# Side-chain swaps in a minibinder against a YdbS-like PH domain-containing protein

The target is a YdbS-like PH domain-containing protein from Chloroflexota.

Target sequence: MSINETHAKIKASVWQAIAQSGIDISGIDKQTLTELVEIIVDVSIAEIDAQIDKPLTTSDEGAAAEVIKTAVAKEIFEDDKEDILWQGRPFLSLVESYTITDERIRIISGFFGKSTENIELVRIQDVDYRQTFSDRMIQVGDIIIKGHNASRPYISLRNVKDPEQVYEILRRAILHARKRHGFTYREEM

Starting binder: SIKKNLEKLIAKIAYSVAKEIMDELEESGIFEFDSDDEEAEEYEFKLFIKIFKRLYKKYKKIVDRIL

This is the structural model for those sequences.
Amino acid sequence: MSINETHAKIKASVWQAIAQSGIDISGIDKQTLTELVEIIVDVSIAEIDAQIDKPLTTSDEGAAAEVIKTAVAKEIFEDDKEDILWQGRPFLSLVESYTITDERIRIISGFFGKSTENIELVRIQDVDYRQTFSDRMIQVGDIIIKGHNASRPYISLRNVKDPEQVYEILRRAILHARKRHGFTYREEM
Amino acid sequence: SIKKNLEKLIAKIAYSVAKEIMDELEESGIFEFDSDDEEAEEYEFKLFIKIFKRLYKKYKKIVDRIL
Repeated sequence: MSINETHAKIKASVWQAIAQSGIDISGIDKQTLTELVEIIVDVSIAEIDAQIDKPLTTSDEGAAAEVIKTAVAKEIFEDDKEDILWQGRPFLSLVESYTITDERIRIISGFFGKSTENIELVRIQDVDYRQTFSDRMIQVGDIIIKGHNASRPYISLRNVKDPEQVYEILRRAILHARKRHGFTYREEM
Repeated sequence: SIKKNLEKLIAKIAYSVAKEIMDELEESGIFEFDSDDEEAEEYEFKLFIKIFKRLYKKYKKIVDRIL
């Protein structure tokens, strides 16, 4: 399920309901109606994401999402030396999870956590975030992680909520990790 | 009045969108609907009503701010 596909389905449902309603709205100008629909669509999409979060402990799929989060935490704390700084998932995602620790970013994808990607903070060259206009309306955005891996010059944490806050958490974590590992890996003269 | 018509319209929109949301939740596998299980049917209906009410409330706030 992609955010663009869901957006299109909801928008189509909204316009279809308007067309089939038989309610006289000729007193509203076209621009105001279009803006109303866009806001309604954004609000509706945010409600879908809220329902995914809420039933996590009350359904079999919510239980599965909780198991995935637990498995990720256990792998990160295998030796009890990494602190979790932030956890989240892409907006509308059931099976993707992101974890930022004081040493790395862990990206888990696929049902039952079949795909795990780790990005060590000290290897990150730069971080930025990106929001489209629609993304700002529902307060999501992409975190862009830039490294020196030529085959994959950047990786993104897709559609995270409150991307500015996540960006700041990650930026500080990278700086702290560089200080720890820079002293460890360099010989002072 | 236009406000009354908009309130009727957003109720119809909320109904249509709530049905679409239930379809998306079913397709995603978050929960299973079993038509032979009365408890599952009651839960599904209660969830639909909850979503509908939440959507209408949010849409009405938007309409009130515009008008």

All structures and outcomes here are computed predictions, untested by experiment.

## 1. Lys8 to Arg and Glu20 to Pro

Modelling places the binder with Lys8 to Arg and Glu20 to Pro far below the starting design. Arg8 rests against target Ile23, which Lys8 only grazes, but Pro20 loses the contact that Glu20 makes with target Ile10. Proline cannot donate a backbone hydrogen bond and may distort the binder's first helix, making it the likelier cause. Neither swap is kept.

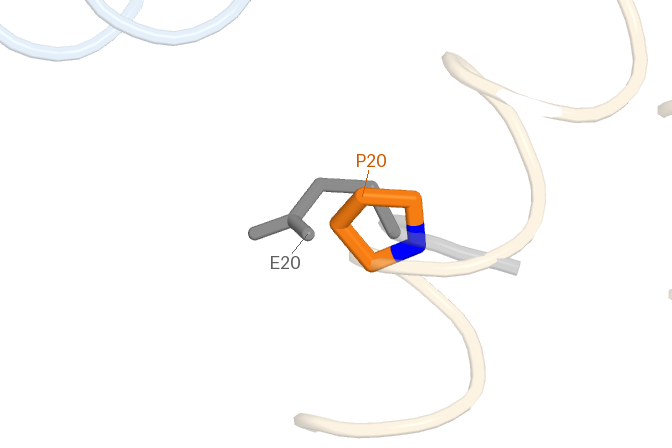
Glu20 to Pro, with the old binder laid onto the new pose, the old side chain gray and the new one orange; target residues, blue in close-ups, are too distant to appear. Only one of the repeated predictions is pictured each time, with dashes for its possible hydrogen bonds; the text counts only contacts that most of the models share.

## 2. Lys8 to Leu and Ile13 to Trp

Lys8 to Leu with Ile13 to Trp leaves the predicted hold on the target much looser. Leu8 meets target Ile23. Binder Ile13 nestles among target Val14, Ile18 and Ile40; Trp13 keeps these partners, reaches target Leu36 and hydrogen-bonds to the Val14 backbone. However, binder Leu9 and Leu55 lose target Ile25 and Ser44, respectively. The large ring may wedge the surfaces apart, although losing Lys8 could also matter. The starting design stays.

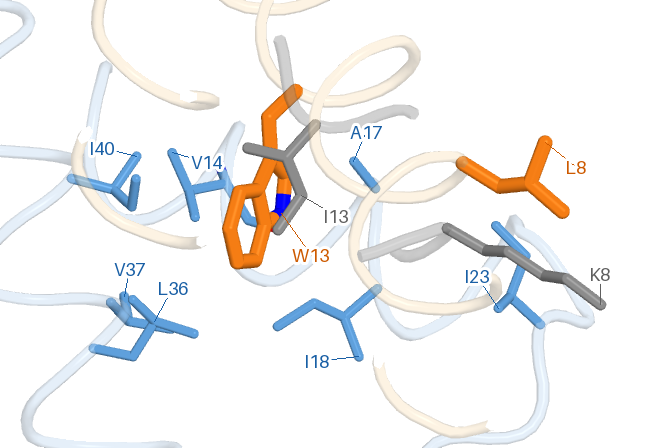
Ile13 to Trp and Lys8 to Leu, with target residues including Val14, Ile18, Ile23, Leu36 and Ile40.

## 3. Glu20 to Gln and Lys50 to Arg

Between the starting design and the variant with Glu20 to Gln and Lys50 to Arg, the better predicted binder is the variant. Gln20 sheds a negative charge and still touches target Ile10. In the binder's second helix, Lys50 sits near the like charge of target Lys54, whereas Arg50 lies against target Leu56 and hydrogen-bonds to the backbone of target Thr57. Trading repulsion for a hydrogen bond plausibly helps, but neither swap is tested alone. Both are carried forward.

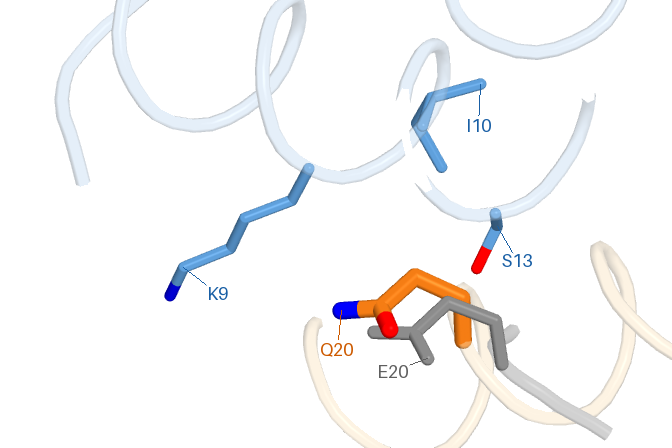
Glu20 to Gln, beside target Lys9, Ile10 and Ser13.

## 4. Ile30 to Met

Here is what Ile30 to Met does: it leaves predicted affinity about unchanged. In the loop between the binder's helices, Ile30 touches target Pro55 and Leu94, while Met30 keeps only Leu94. Binder Ile21 and Leu25 also slip off target Glu47 and Gln51, which suggests that this region tolerates some rearrangement. Ile30 stays.

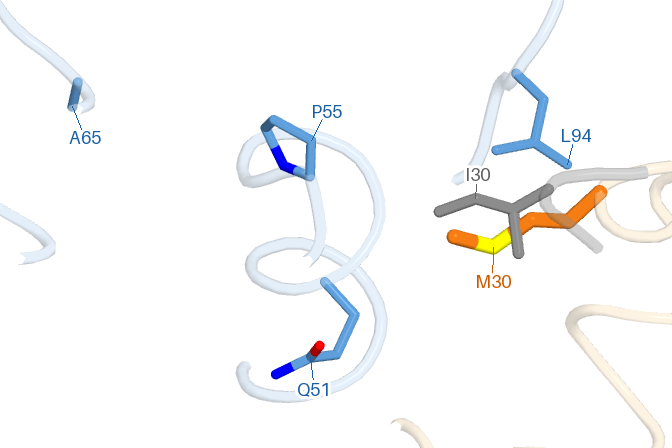
Ile30 to Met, with target Gln51, Pro55, Ala65 and Leu94.

## 5. Tyr43 to Phe and Leu47 to Ile

Swap Tyr43 to Phe and Leu47 to Ile, and the binder is predicted to end up weaker. These second-helix positions trade roles at target Leu56: Phe43 settles against it where Tyr43 only brushes it, and Ile47 gives up most of the contact made by Leu47. Isoleucine branches nearer the backbone and may fit less well, while phenylalanine lacks a hydroxyl for hydrogen bonding. Either could contribute, and both are dropped.

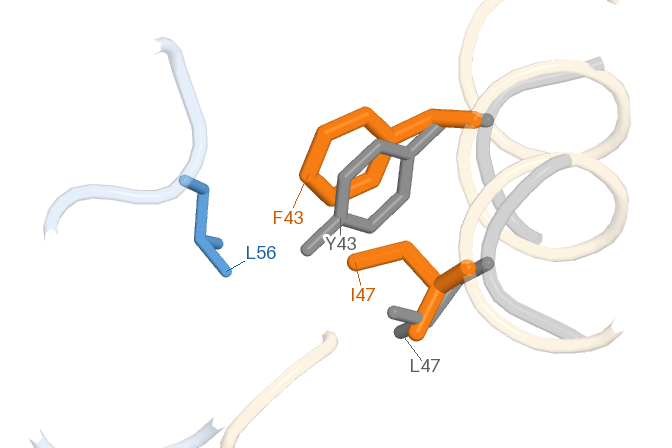
Tyr43 to Phe and Leu47 to Ile near target Leu56, with the old binder laid onto the new pose.

## 6. Glu24 to Trp and Ser28 to Val

The variant with Glu24 to Trp and Ser28 to Val is classed by prediction as affinity-reducing. Late in the first helix, Trp24 reaches target Met1, Ile48, Ile52 and Leu92, but forfeits the salt bridge from Glu24 to target Lys9. Val28 touches target Leu94, as serine does. Binder Arg54 also comes near the like charge of target Lys54. The added hydrophobic contact may not repay these electrostatic costs, and neither swap is kept.

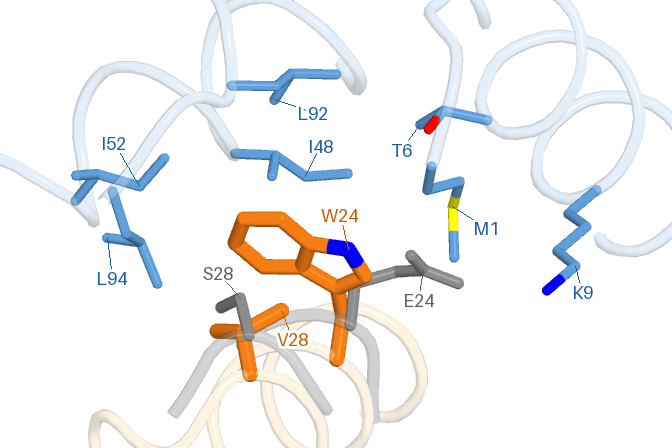
Glu24 to Trp and Ser28 to Val, with target residues including Met1, Lys9, Ile48, Ile52, Leu92 and Leu94.

## 7. Gln20 to Trp and Leu25 to Ser

Modelling ranks Gln20 to Trp with Leu25 to Ser below the best design so far. Trp20 keeps target Ile10 and adds target Lys9, whose salt bridge to binder Glu24 disappears. Position 25 exchanges target Gln51 for Val95, and the binder shifts, meeting target Phe111 and Phe112. Crowding at position 20 or lost bulk at position 25 could unseat it. Both swaps are discarded.

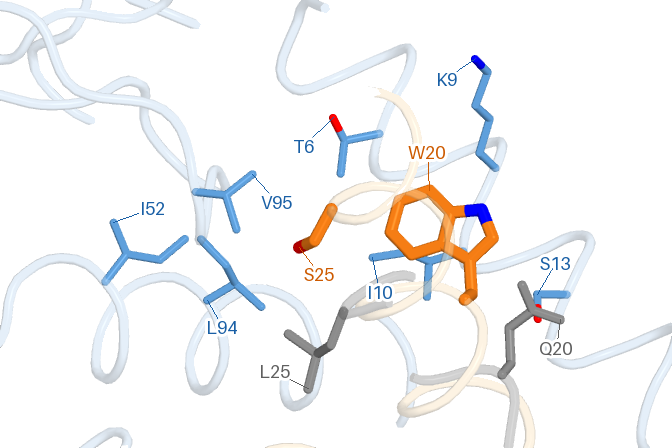
Gln20 to Trp and Leu25 to Ser, with target residues including Lys9, Ile10, Ile52 and Val95.

## 8. Tyr59 to Val

Tyr59 to Val leaves the computed hold far looser than that of the best design so far. From the second helix, Tyr59 covers target Ile40 and Val43 and hydrogen-bonds to target Ser44. Val59 reaches only Ile40. The binder shifts, and its Ile2 and Leu6 both lose target Ile28. This single swap suggests that Tyr59 anchors the wider interface, and the tyrosine stays.

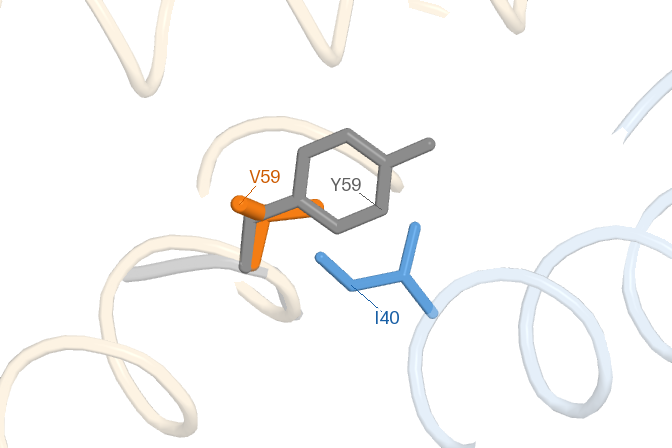
Tyr59 to Val near target Ile40, with the old binder laid onto the new pose.

## 9. Tyr59 to Phe

Of the best design so far and the Tyr59 to Phe variant, neither is predicted to bind clearly better. Phe59 still covers target Ile40 and Val43 but cannot hydrogen-bond to target Ser44. Set beside the valine result, this implies that the ring matters much more than the hydroxyl. Tyr59 is retained.

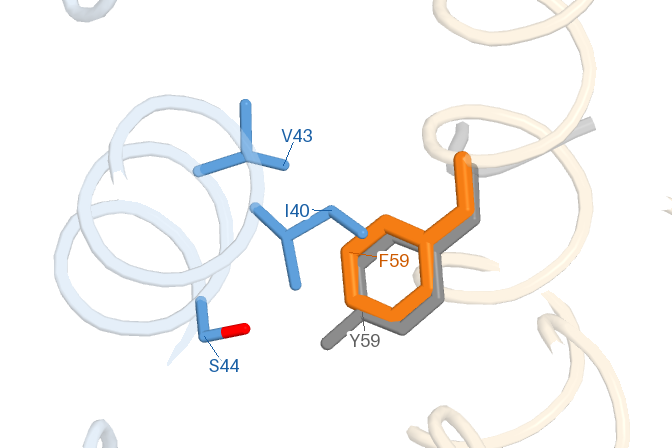
Tyr59 to Phe, with target Ile40, Val43 and Ser44.

## 10. Tyr15 to Phe and Arg50 to Lys

Together, Tyr15 to Phe and Arg50 to Lys lower the expected affinity. The pose shifts, and Phe15 in the first helix meets target Leu94, whereas Tyr15 has no regular partner. Lys50 loses arginine's contact with target Leu56 and its hydrogen bond to the target backbone. This supports a role for Arg50, though Phe15 may share the blame. Neither swap is kept.

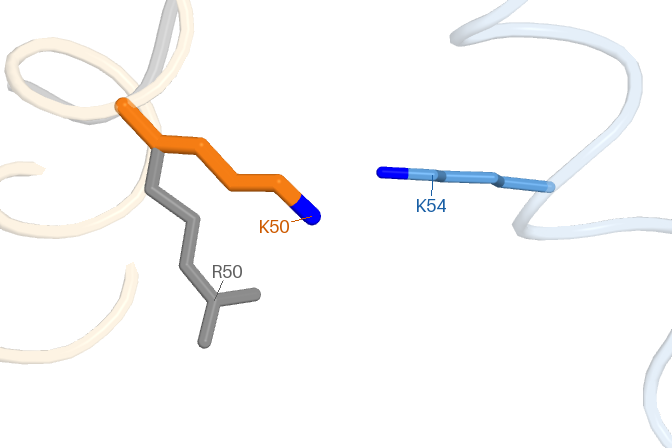
Arg50 to Lys near target Lys54, with the old binder laid onto the new pose.

## 11. Ser28 to Met

Swap Ser28 to Met, and the result is a stronger predicted binder. At the end of the first helix, serine touches target Leu94, while methionine reaches target Ile48. Its long, flexible side chain probably covers this hydrophobic patch better, and the salt bridge from binder Glu24 survives. Binder Ser16 and Gln20 also gain contacts with target Ser13. Met28 is carried forward.

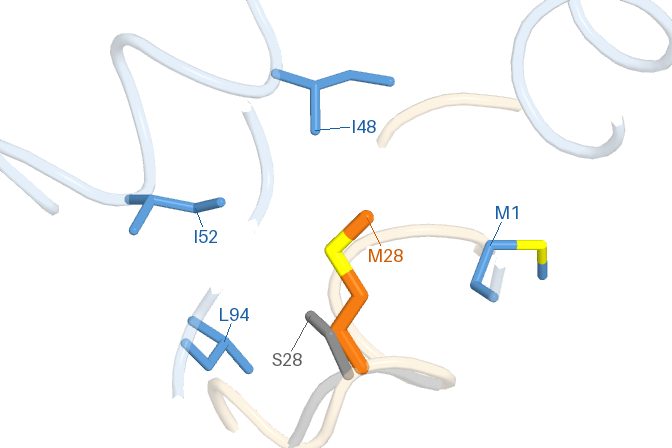
Ser28 to Met, with target Met1, Ile48, Ile52 and Leu94.

## 12. Tyr59 to Met and Ile66 to Val

The variant with Tyr59 to Met and Ile66 to Val is predicted to be strongly affinity-reducing. Met59 keeps target Ile40 but loses Val43 and Ser44. Near the binder's C-terminus, Ile66 rests on target Leu36, whereas the shorter Val66 only skims it and target Thr32. The result fits a need for a ring at position 59, but both swaps thin the packing. Both are dropped.

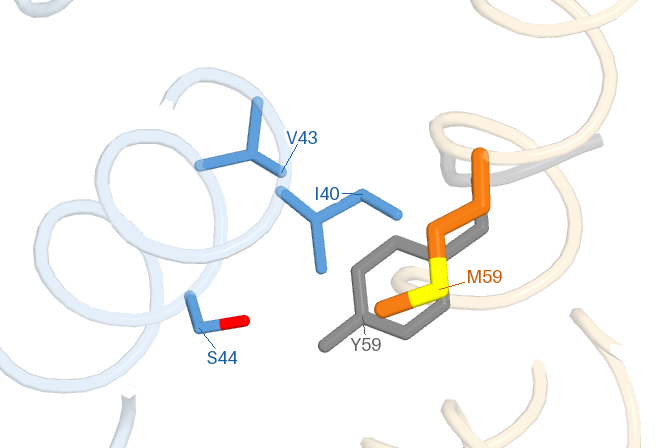
Tyr59 to Met, with target Ile40, Val43 and Ser44.

## 13. Glu39 to Ile and Leu67 to Val

Modelling puts Glu39 to Ile with Leu67 to Val about level with the best design so far. Binder position 39 lies in the second helix and position 67 ends the chain. Neither engages the target consistently before or after, which probably explains the indifference. The swaps are not kept.

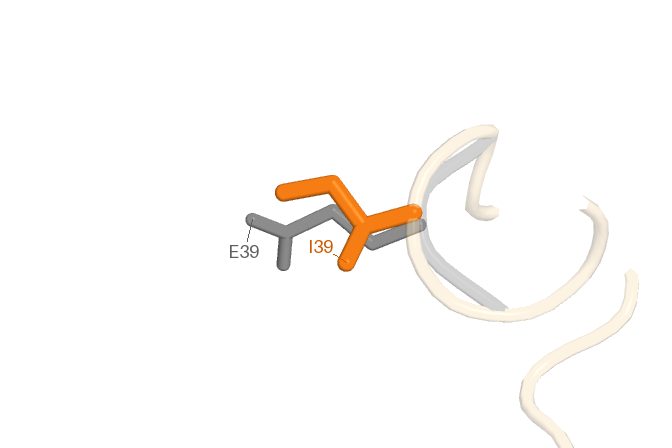
Glu39 to Ile, with the old binder laid onto the new pose and no target residue near enough to draw.

## 14. Ser16 to Gln

Ser16 to Gln leaves the modelled hold much as it was. Midway along the first helix, binder Ser16 hydrogen-bonds to target Ser13. Glutamine instead leans on target Ser13 and Ala17, while binder Gln20 picks up a hydrogen bond to that serine. The gains may offset the losses. Ser16 stays.

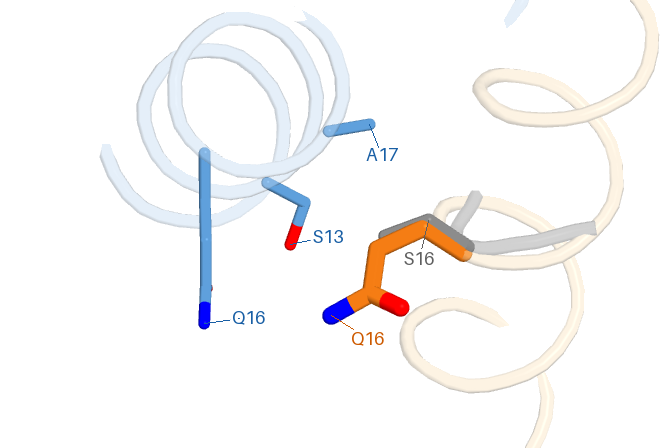
Binder Ser16 to Gln, with target Ser13, Gln16 and Ala17.

## 15. Ile62 to Ala

Between the best design so far and the Ile62 to Ala variant, the predictions favor neither. Late in the second helix, Ile62 touches target Leu36 and Ile39, and alanine keeps only Ile39. Binder Val63 now meets Leu36 and binder Ile66 meets target Thr32, so neighbors appear to compensate. Ile62 is retained.

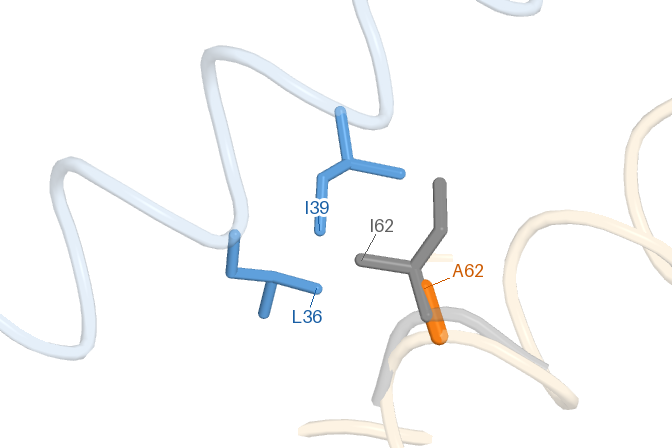
Ile62 to Ala near target Leu36 and Ile39, with the old binder laid onto the new pose.

## 16. Asn5 to His

Here is what Asn5 to His does: it keeps computed affinity about the same. Early in the first helix, either side chain lies against target Ile23 and hydrogen-bonds to the backbone of target Asp24. Histidine seems to do the same job at this target loop. Asn5 stays.

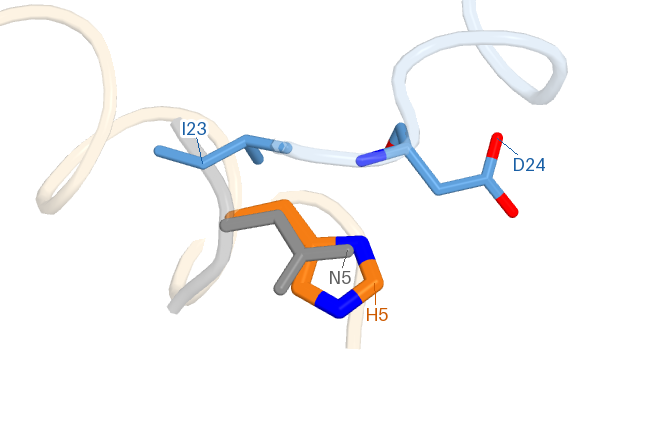
Asn5 to His, with target Ile23 and Asp24.

## 17. Leu25 to Tyr and Ile62 to Leu

Swap Leu25 to Tyr and Ile62 to Leu, and the binder is expected to be weaker. Leu62 preserves the contacts with target Leu36 and Ile39. Tyr25 leaves target Gln51 for Ile48 and Ile52, hydrogen-bonding to the Ile48 backbone. The pose shifts, and binder Tyr43 loses its hydrogen bond to the backbone of target Leu56. The bulkier Tyr25 is the likelier cause, though it is not tested alone. Neither swap is kept.

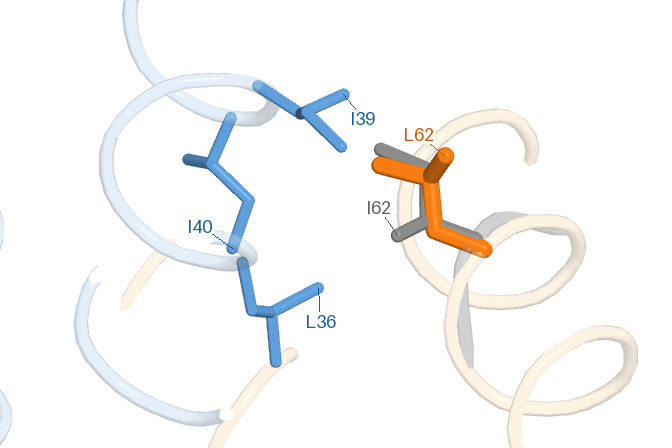
Ile62 to Leu near target Leu36, Ile39 and Ile40, with the old binder laid onto the new pose.

## The final design

The best design overall is variant 11, which carries Glu20 to Gln, Ser28 to Met and Lys50 to Arg. It is predicted to bind far better than the starting design.

Final binder: SIKKNLEKLIAKIAYSVAKQIMDELEEMGIFEFDSDDEEAEEYEFKLFIRIFKRLYKKYKKIVDRIL

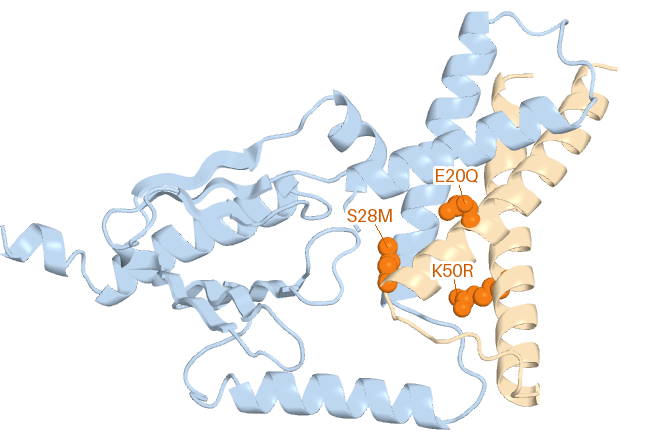
The final complex, with the target pale blue, the binder pale orange and the side chains that differ from the start as orange spheres.

## What this target wants from a binder

The predictions favor a closely fitted hydrophobic face. The clearest need is an aromatic ring, Tyr or Phe, at binder position 59, over target Ile40 and Val43. Aliphatic side chains at binder positions 2, 6, 9, 13 and 66 extend that face, and Met28 improves it, apparently by reaching target Ile48.

Around this core, the favored design has Gln20 against target Ile10, Glu24 paired with target Lys9, and Leu25 on target Gln51. Binder Tyr43, Leu47 and Arg50 gather around target Leu56. The evidence for these choices comes from paired swaps, and the salt bridges from binder Arg54 and Lys58 to target Glu47 remain untested. Binder positions 5, 16, 30, 39, 62 and 67 tolerate the swaps tried.

The predictions argue most firmly against losing the ring at binder position 59. Less certainly, they disfavor proline in the first helix, large rings at positions 13, 20, 24 and 25, and extra contact bought at the cost of the salt bridge to target Lys9.